Editing a minibinder against a GntR-type helix-turn-helix domain

Our target was an HTH gntR-type domain-containing protein from Actinocatenispora, possibly just one domain of it: MEAVPDIEVPKWEQIALDVEKQIRSGAYQPGQRVMSENTIAQAYGVARGTARRAIAGLVEWGMVRVRPRQGVYAAPRESWRKPA

Our starting design was a minibinder of 77 residues: SPSPEEEEEERIRQDAELQSELFKGYLKGPEVFRESVAEFARDPEIRAAMLEHLREKGEPEVEARFLEFLKELEAAQ

In silico complex, binder last:
Amino acid sequence: MEAVPDIEVPKWEQIALDVEKQIRSGAYQPGQRVMSENTIAQAYGVARGTARRAIAGLVEWGMVRVRPRQGVYAAPRESWRKPA
Amino acid sequence: SPSPEEEEEERIRQDAELQSELFKGYLKGPEVFRESVAEFARDPEIRAAMLEHLREKGEPEVEARFLEFLKELEAAQ
Repeated sequence: MEAVPDIEVPKWEQIALDVEKQIRSGAYQPGQRVMSENTIAQAYGVARGTARRAIAGLVEWGMVRVRPRQGVYAAPRESWRKPA
Repeated sequence: SPSPEEEEEERIRQDAELQSELFKGYLKGPEVFRESVAEFARDPEIRAAMLEHLREKGEPEVEARFLEFLKELEAAQ
């Protein structure tokens, strides 16, 4: 079972899950700036719209906060969704 | 190389595109998007860029909902 890859999760969700893992592991501390939309698009080889959707998913999960003109930041631990 | 003014214009455009995505998420139900959408909407340049973005993309239903949301924000002030 676990040796077989899961049915394809949408790319934006794969990206969001990877960024969530980086936040939970401490690669980004709460309040630290995370990758921009452009940086995500370049790093994962996706269109900017896909990167934007990933950021929206991270906001929904409580993993990041967005600030006008300033960018995307790792959210306080109190806001993070519970681990699966 | 872009001037500081060109960099700020690009940042505003990207913020408007992100706000559009967050607002569409808000419309699907999750209330968690509301504060982020409201914060962006209080910025007059981002708000204007958001409206322009929606019109350029041909999303009149989302635009109408966003205009209604703006009226609600003003009434709450």

The site on the target had a hydrophobic patch, made of I55, A56 and V59 on a helix, V66 on a strand and P68 on a loop. Around it lay the target's positively charged R48, R52, R53 and R69 and its negatively charged E37 and E60. The binder's first helix ran from R69 toward A56, its second reached from E60 to P68, and the beginning of its third sat by P68 and R69.

All the structures and binding effects here were computed, and experiments might tell a different story. A script chose the edits, and each variant was built on the best design so far, which I'll call the current lead.

When L18R, L22Y and F33N were introduced into the starting design, predicted binding was greatly weakened. The binder's L18 had rested on the target's R52, I55 and V66, L22 on A56 and V59, and F33 on A56, V59 and E60. The variant could not be placed reliably, so I have no new contacts to describe. Putting charged or polar groups across a hydrophobic patch was plausibly costly, though we couldn't separate the edits.

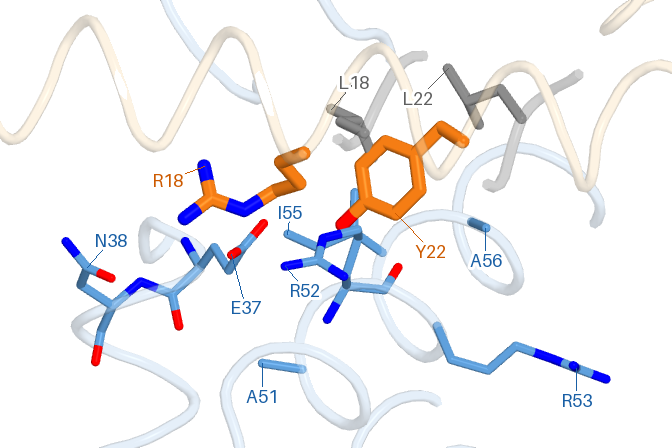
L22Y and L18R are laid onto the earlier pose, with old side chains in gray, new ones in orange and target residues, including R52, I55 and A56, in blue. Each close-up shows one of several predicted models, with close polar atoms joined by dashes; only those that persist from model to model count as bonds in the text.

Think of the next set, E8N, L18Q and F40R, as a large downgrade to predicted binding. The binder lost the charge that had paired E8 with the target's R69, and F40, which had lain against the target's V66, R67 and P68, became a positive residue in an arginine-rich neighborhood. L18 also turned polar. With no trustworthy pose, any of these remained a possible cause.

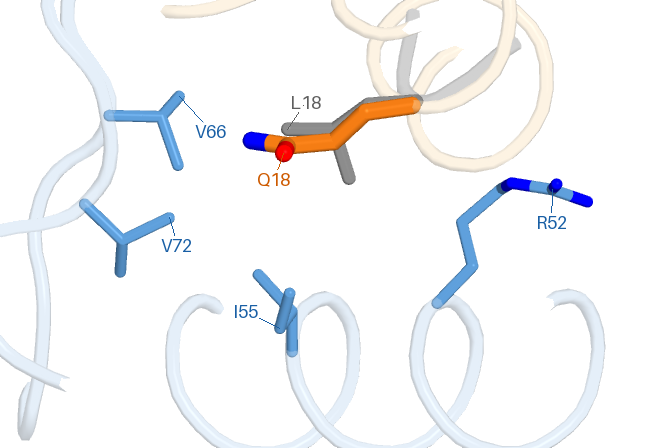
L18Q is overlaid on the earlier pose beside the target's R52, I55, V66 and V72.

Versus the current lead, the variant with Q14E, F33V and F40L was predicted to be much the weaker binder. At binder position 14, a hydrogen bond to the target's N38 gave way to a salt bridge with R48. Meanwhile, V33 no longer reached the target's A56, and L40 no longer reached R67. Shrinking both aromatic rings may have cost more than the salt bridge could repay.

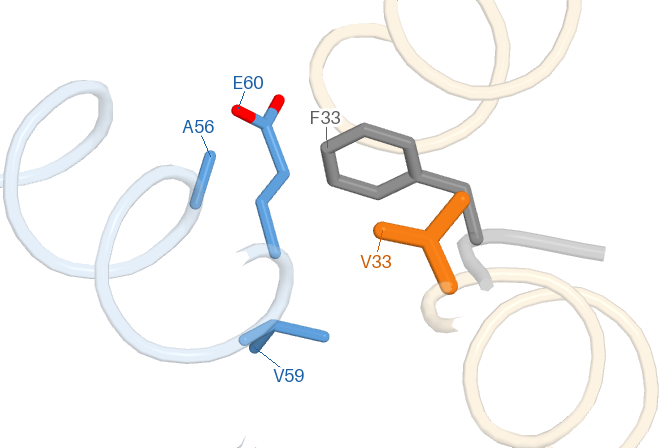
F33V is shown with the target's A56, V59 and E60.

A single change was then made to the binder, E45K, and the computed outcome was a steep decline in binding. E45, on the binder's third helix, had formed a salt bridge with the target's R69, whereas the lysine hardly grazed it. Since nothing else was edited, the loss belonged to this position, most likely because the charge reversal turned attraction into repulsion.

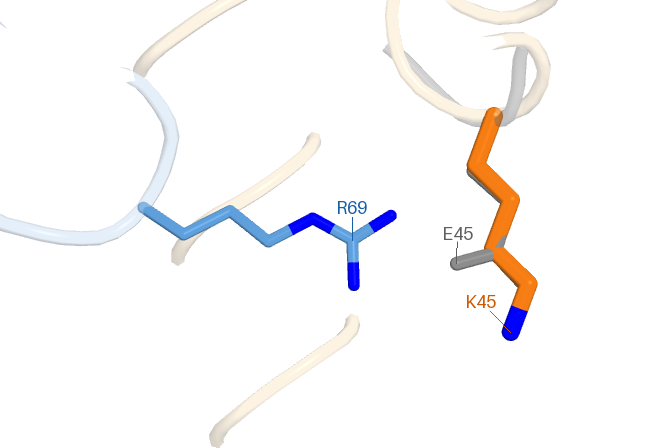
E45K is shown beside the target's R69.

Per the model, binding after I12L moved clearly downward. On the binder's first helix, I12 had leaned against the target's R69, but leucine made no lasting contact with the target. These side chains have the same atoms and differ in where they branch, so shape appeared to matter here. An arginine has a hydrocarbon stem as well as a charged tip, and isoleucine evidently fitted against this one better.

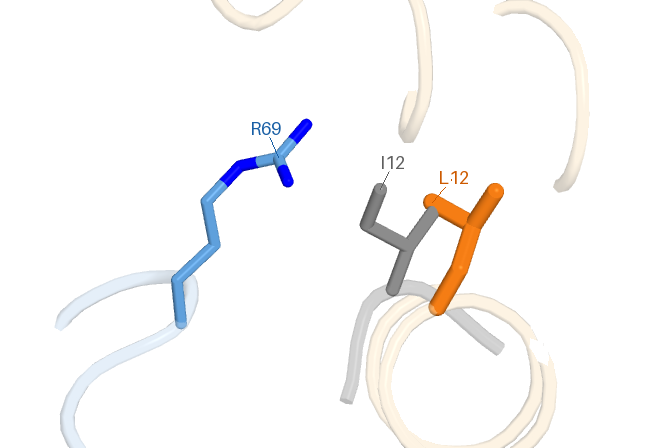
I12L is shown next to the target's R69.

The F40Y variant's predicted affinity was seemingly about the same as that of the current lead. Tyrosine lay against the target's V66, R67 and P68 just as phenylalanine had. The ring was preserved and the extra hydroxyl brought no evident benefit, so we kept F40.

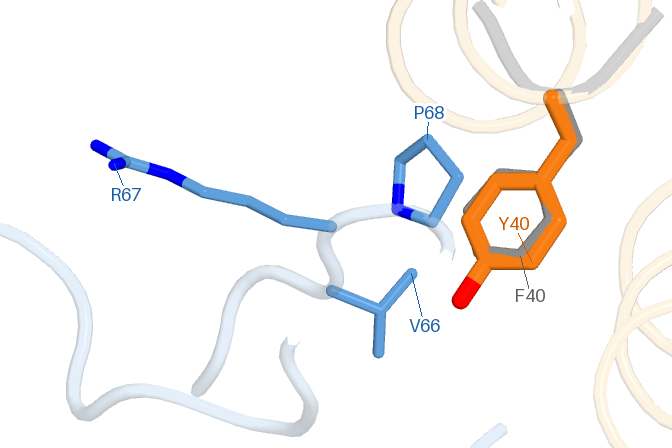
F40Y is shown against the target's V66, R67 and P68.

When E21Y went into the current lead, modelled binding was weakened sharply. The binder's E21 had touched the target's R52 and formed a salt bridge with R53. Tyrosine touched R53 and A56 instead, giving up both the ion pair and the R52 contact. I would infer that a neutral ring was a poor substitute for an acid beside those arginines.

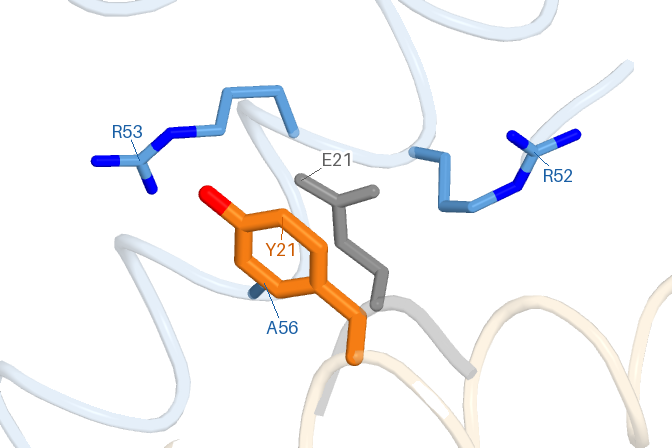
E21Y is shown with the target's R52, R53 and A56.

You can think of E17W, L22F and K28F together as a major downgrade in computed binding. The binder's E17 had made a salt bridge with the target's R52, although it also sat near the like-charged E37. L22 had fitted against the target's A56 and V59, while K28 had no regular partner on the target. No dependable pose emerged, leaving lost charge pairing and crowding by the larger rings as possible explanations.

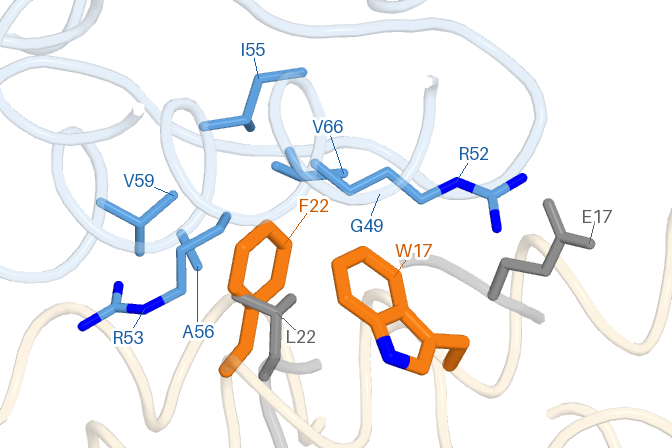
L22F and E17W are shown among target residues including R52, R53, A56 and V59.

Against the current lead, the variant carrying D15F, F40Y and E45Y was predicted to bind far more weakly. The binder's D15 had hydrogen-bonded to the backbone of the target's R69, which a phenylalanine side chain cannot do, and E45Y removed a charge partner of that same arginine. The new arrangement was uncertain, but because F40Y had been neutral alone, suspicion fell mainly on the lost acids.

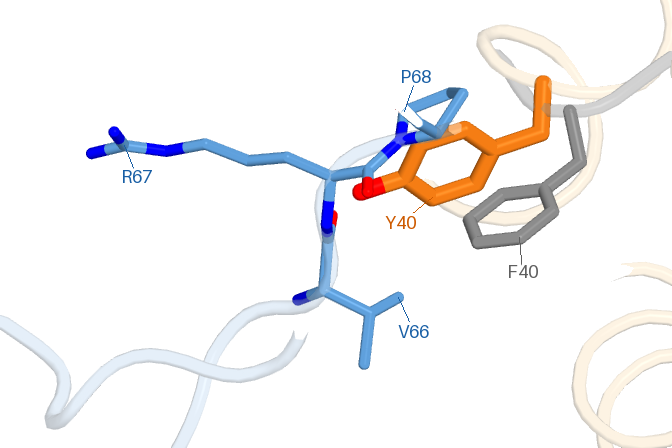
F40Y is laid onto the earlier pose near the target's V66, R67 and P68.

Next the binder received R11Q, F33Y and S36P, and the predicted outcome for binding was an improvement. Q11 stayed against the target's R69 without placing a positive charge beside it. Y33 gained a hydrogen bond to the target's E60, though it no longer packed against A56 and V59, and P36 settled onto V59, which serine had only brushed. Elsewhere, the binder's E45 added packing against R69, while its L18, E39 and F40 lost contact with the target's V66, P68 and R67, respectively. Each edit made chemical sense, but none could take the credit alone. All three were carried forward in the new current lead.

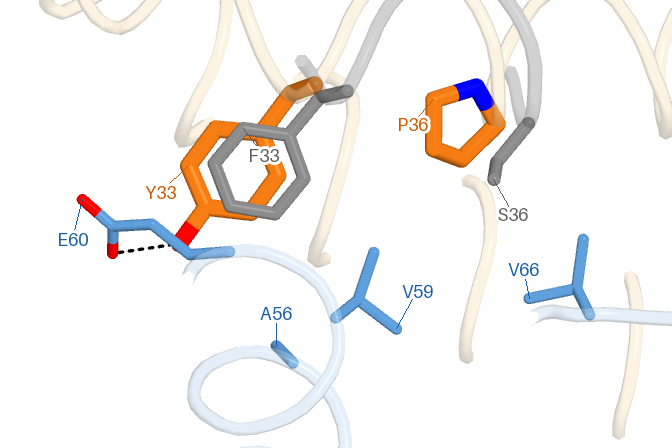
F33Y and S36P are shown with the target's A56, V59, E60 and V66.

According to the model, binding after E17A, D43A and I46M moved far downward. The alanines removed the acids that had paired binder E17 with target R52 and binder D43 with target R69. Methionine replaced the branched I46 that had sat on the target's P68. The complex was too uncertain to read, so lost salt bridges and altered packing both remained candidates.

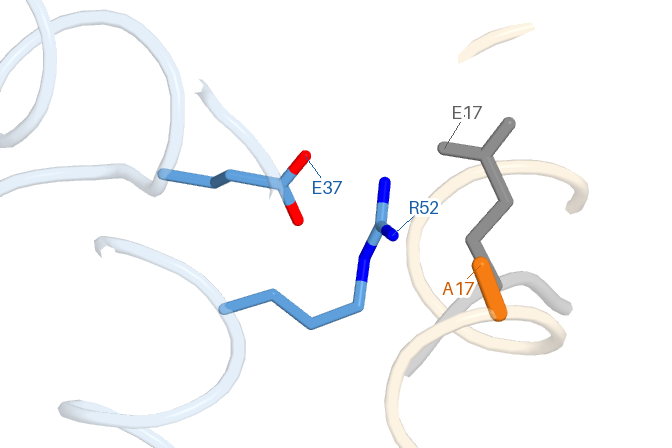
E17A is shown beside the target's E37 and R52.

With E17R, L18Y and P36W, computed affinity appeared much lower than that of the current lead. The binder now offered a positive charge where E17 had paired with the target's R52. It also carried big rings where L18 had met the target's I55 and P36 had met V59. Repulsion and crowding were both plausible, but there was no reliable pose in which to check.

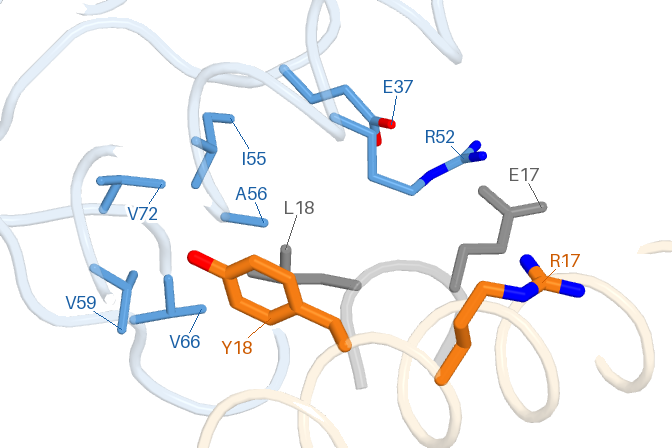
L18Y and E17R are shown with target residues including E37, R52, I55 and V66.

Introducing D15F, L18V and L22K into the current lead weakened predicted binding severely. These edits removed the binder's hydrogen-bonding group at the backbone of the target's R69, shortened the side chain facing I55, and put a charge where leucine had covered A56 and V59. The variant found no convincing position on the target, and we couldn't apportion the loss.

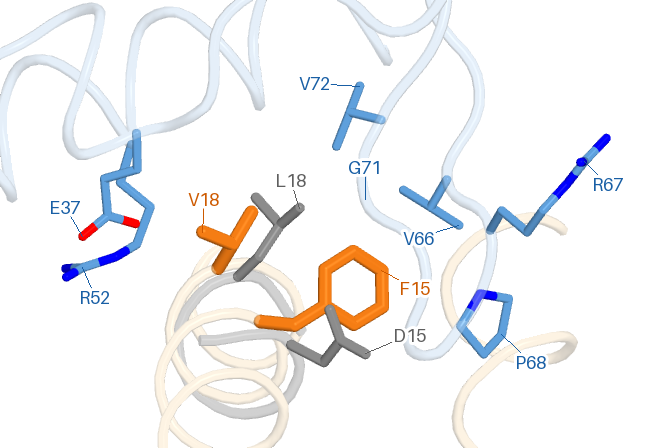
D15F and L18V are overlaid on the earlier pose near target residues including R52, V66, P68 and G71.

Think of I46H, made alone, as a large downgrade to modelled binding. I46, on the binder's third helix, had packed against the target's P68, and with histidine there the binding pose was no longer dependable. A flat, polar ring probably suited the proline poorly, although it might also have disturbed the binder's own helix packing.

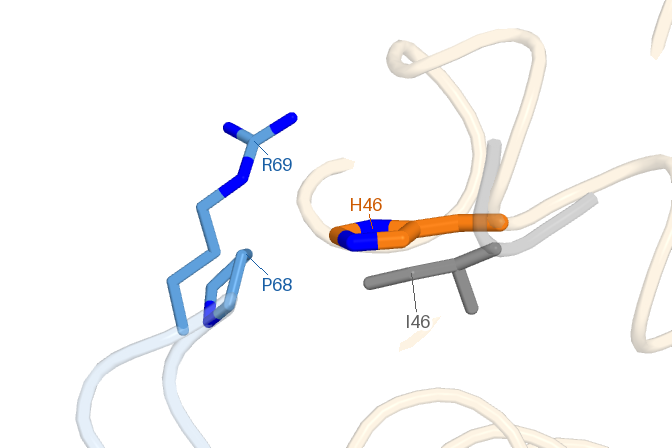
I46H is shown near the target's P68 and R69.

Versus the current lead, the V32A variant was predicted to be about an equally good binder. Alanine still touched the target's E60, as valine had, while the binder's P30 gained contact with E60 and its Y33 with A56. Those neighbors may have made up for the smaller side chain. With no clear gain, V32 stayed.

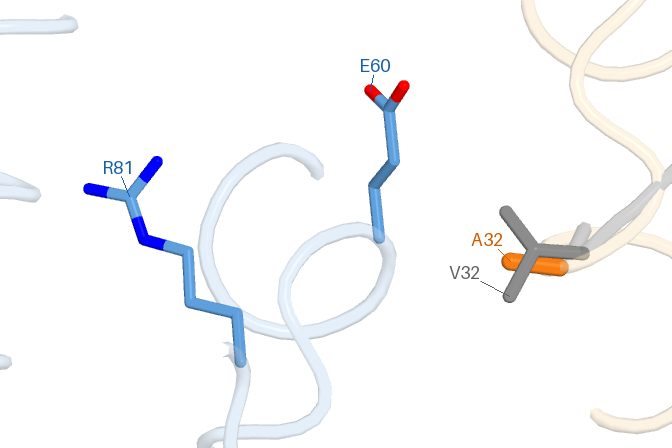
V32A is shown with the target's E60 and R81.

The binder was then given Q11R, S20A and F40Y, and the result was a large decline in predicted binding. Q11R restored a positive charge beside the target's R69, S20 had no stable target contact, and F40 had rested on the target's V66 and P68. No clear pose was obtained. Repulsion was a tempting explanation, but the starting design had accommodated R11, and had tolerated F40Y too. The earlier contacts did not account for so large a loss.

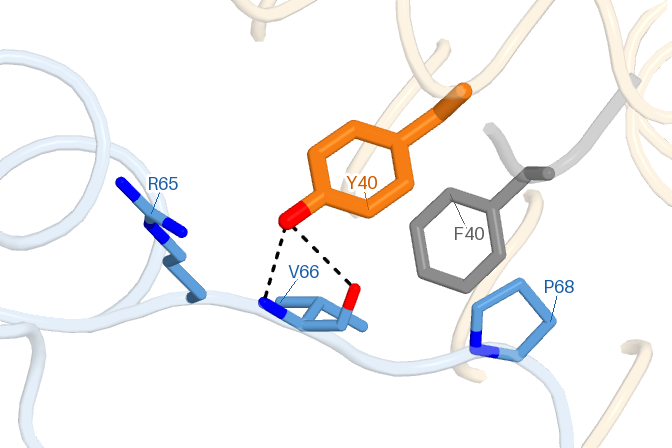
F40Y is shown near the target's R65, V66 and P68.

Per the model, binding after P30S moved upward. In the loop before the binder's second helix, proline had scarcely reached the target's E60, whereas serine formed a hydrogen bond with it. The binder's Y33 also regained its packing on the target's A56 and V59 and added a hydrogen bond to the backbone of A56. Serine supplied a donor that proline lacks, and a more flexible loop may have let the tyrosine settle. This edit was kept.

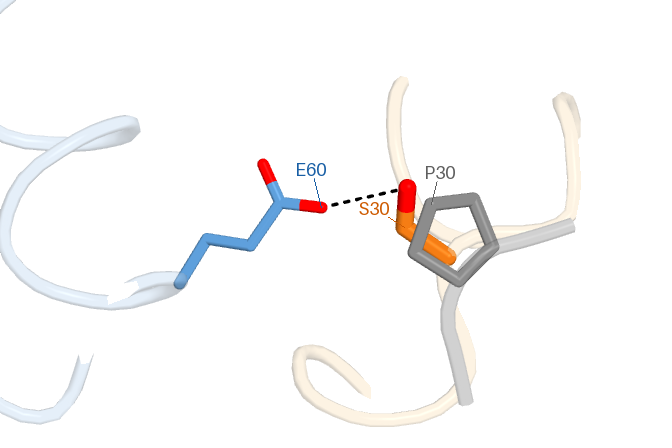
P30S is shown beside the target's E60.

That made the best design overall the starting sequence plus R11Q, P30S, F33Y and S36P. It was predicted to bind better than the start, with a confidently modelled interface, and it read: SPSPEEEEEEQIRQDAELQSELFKGYLKGSEVYREPVAEFARDPEIRAAMLEHLREKGEPEVEARFLEFLKELEAAQ

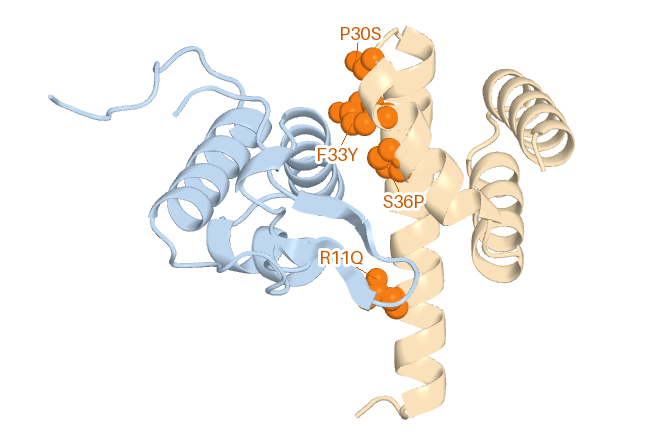
The whole final complex is shown with the target in pale blue, the binder in pale orange and the side chains that differ from the start as orange spheres.

So what did this target want? Around its arginines, the predictions favored acids on the binder: E8, D43 and E45 at R69, D15 at that residue's backbone, E10 and E17 at R48, and E17 and E21 by R52 and R53. Single edits supported E21 and E45 directly, and argued against a ring at the first or a positive charge at the second.

For packing, the predictions favored isoleucine at binder positions 12 and 46, against the target's R69 and P68, where leucine and histidine respectively fared worse. The best design also kept L18 and L22 on the hydrophobic patch and an aromatic ring at 40. Variants that made these residues polar, or resized the leucines, were all predicted to bind much more weakly, though always with other edits present.

At the target's E60, the predictions favored hydroxyl donors, S30 on its own evidence and Y33 as part of a set with Q11 and P36, while binder position 32 accepted valine or alanine. Overall, they favored keeping the acids and the close hydrophobic fit, and adding hydrogen bonds at the E60 edge of the site.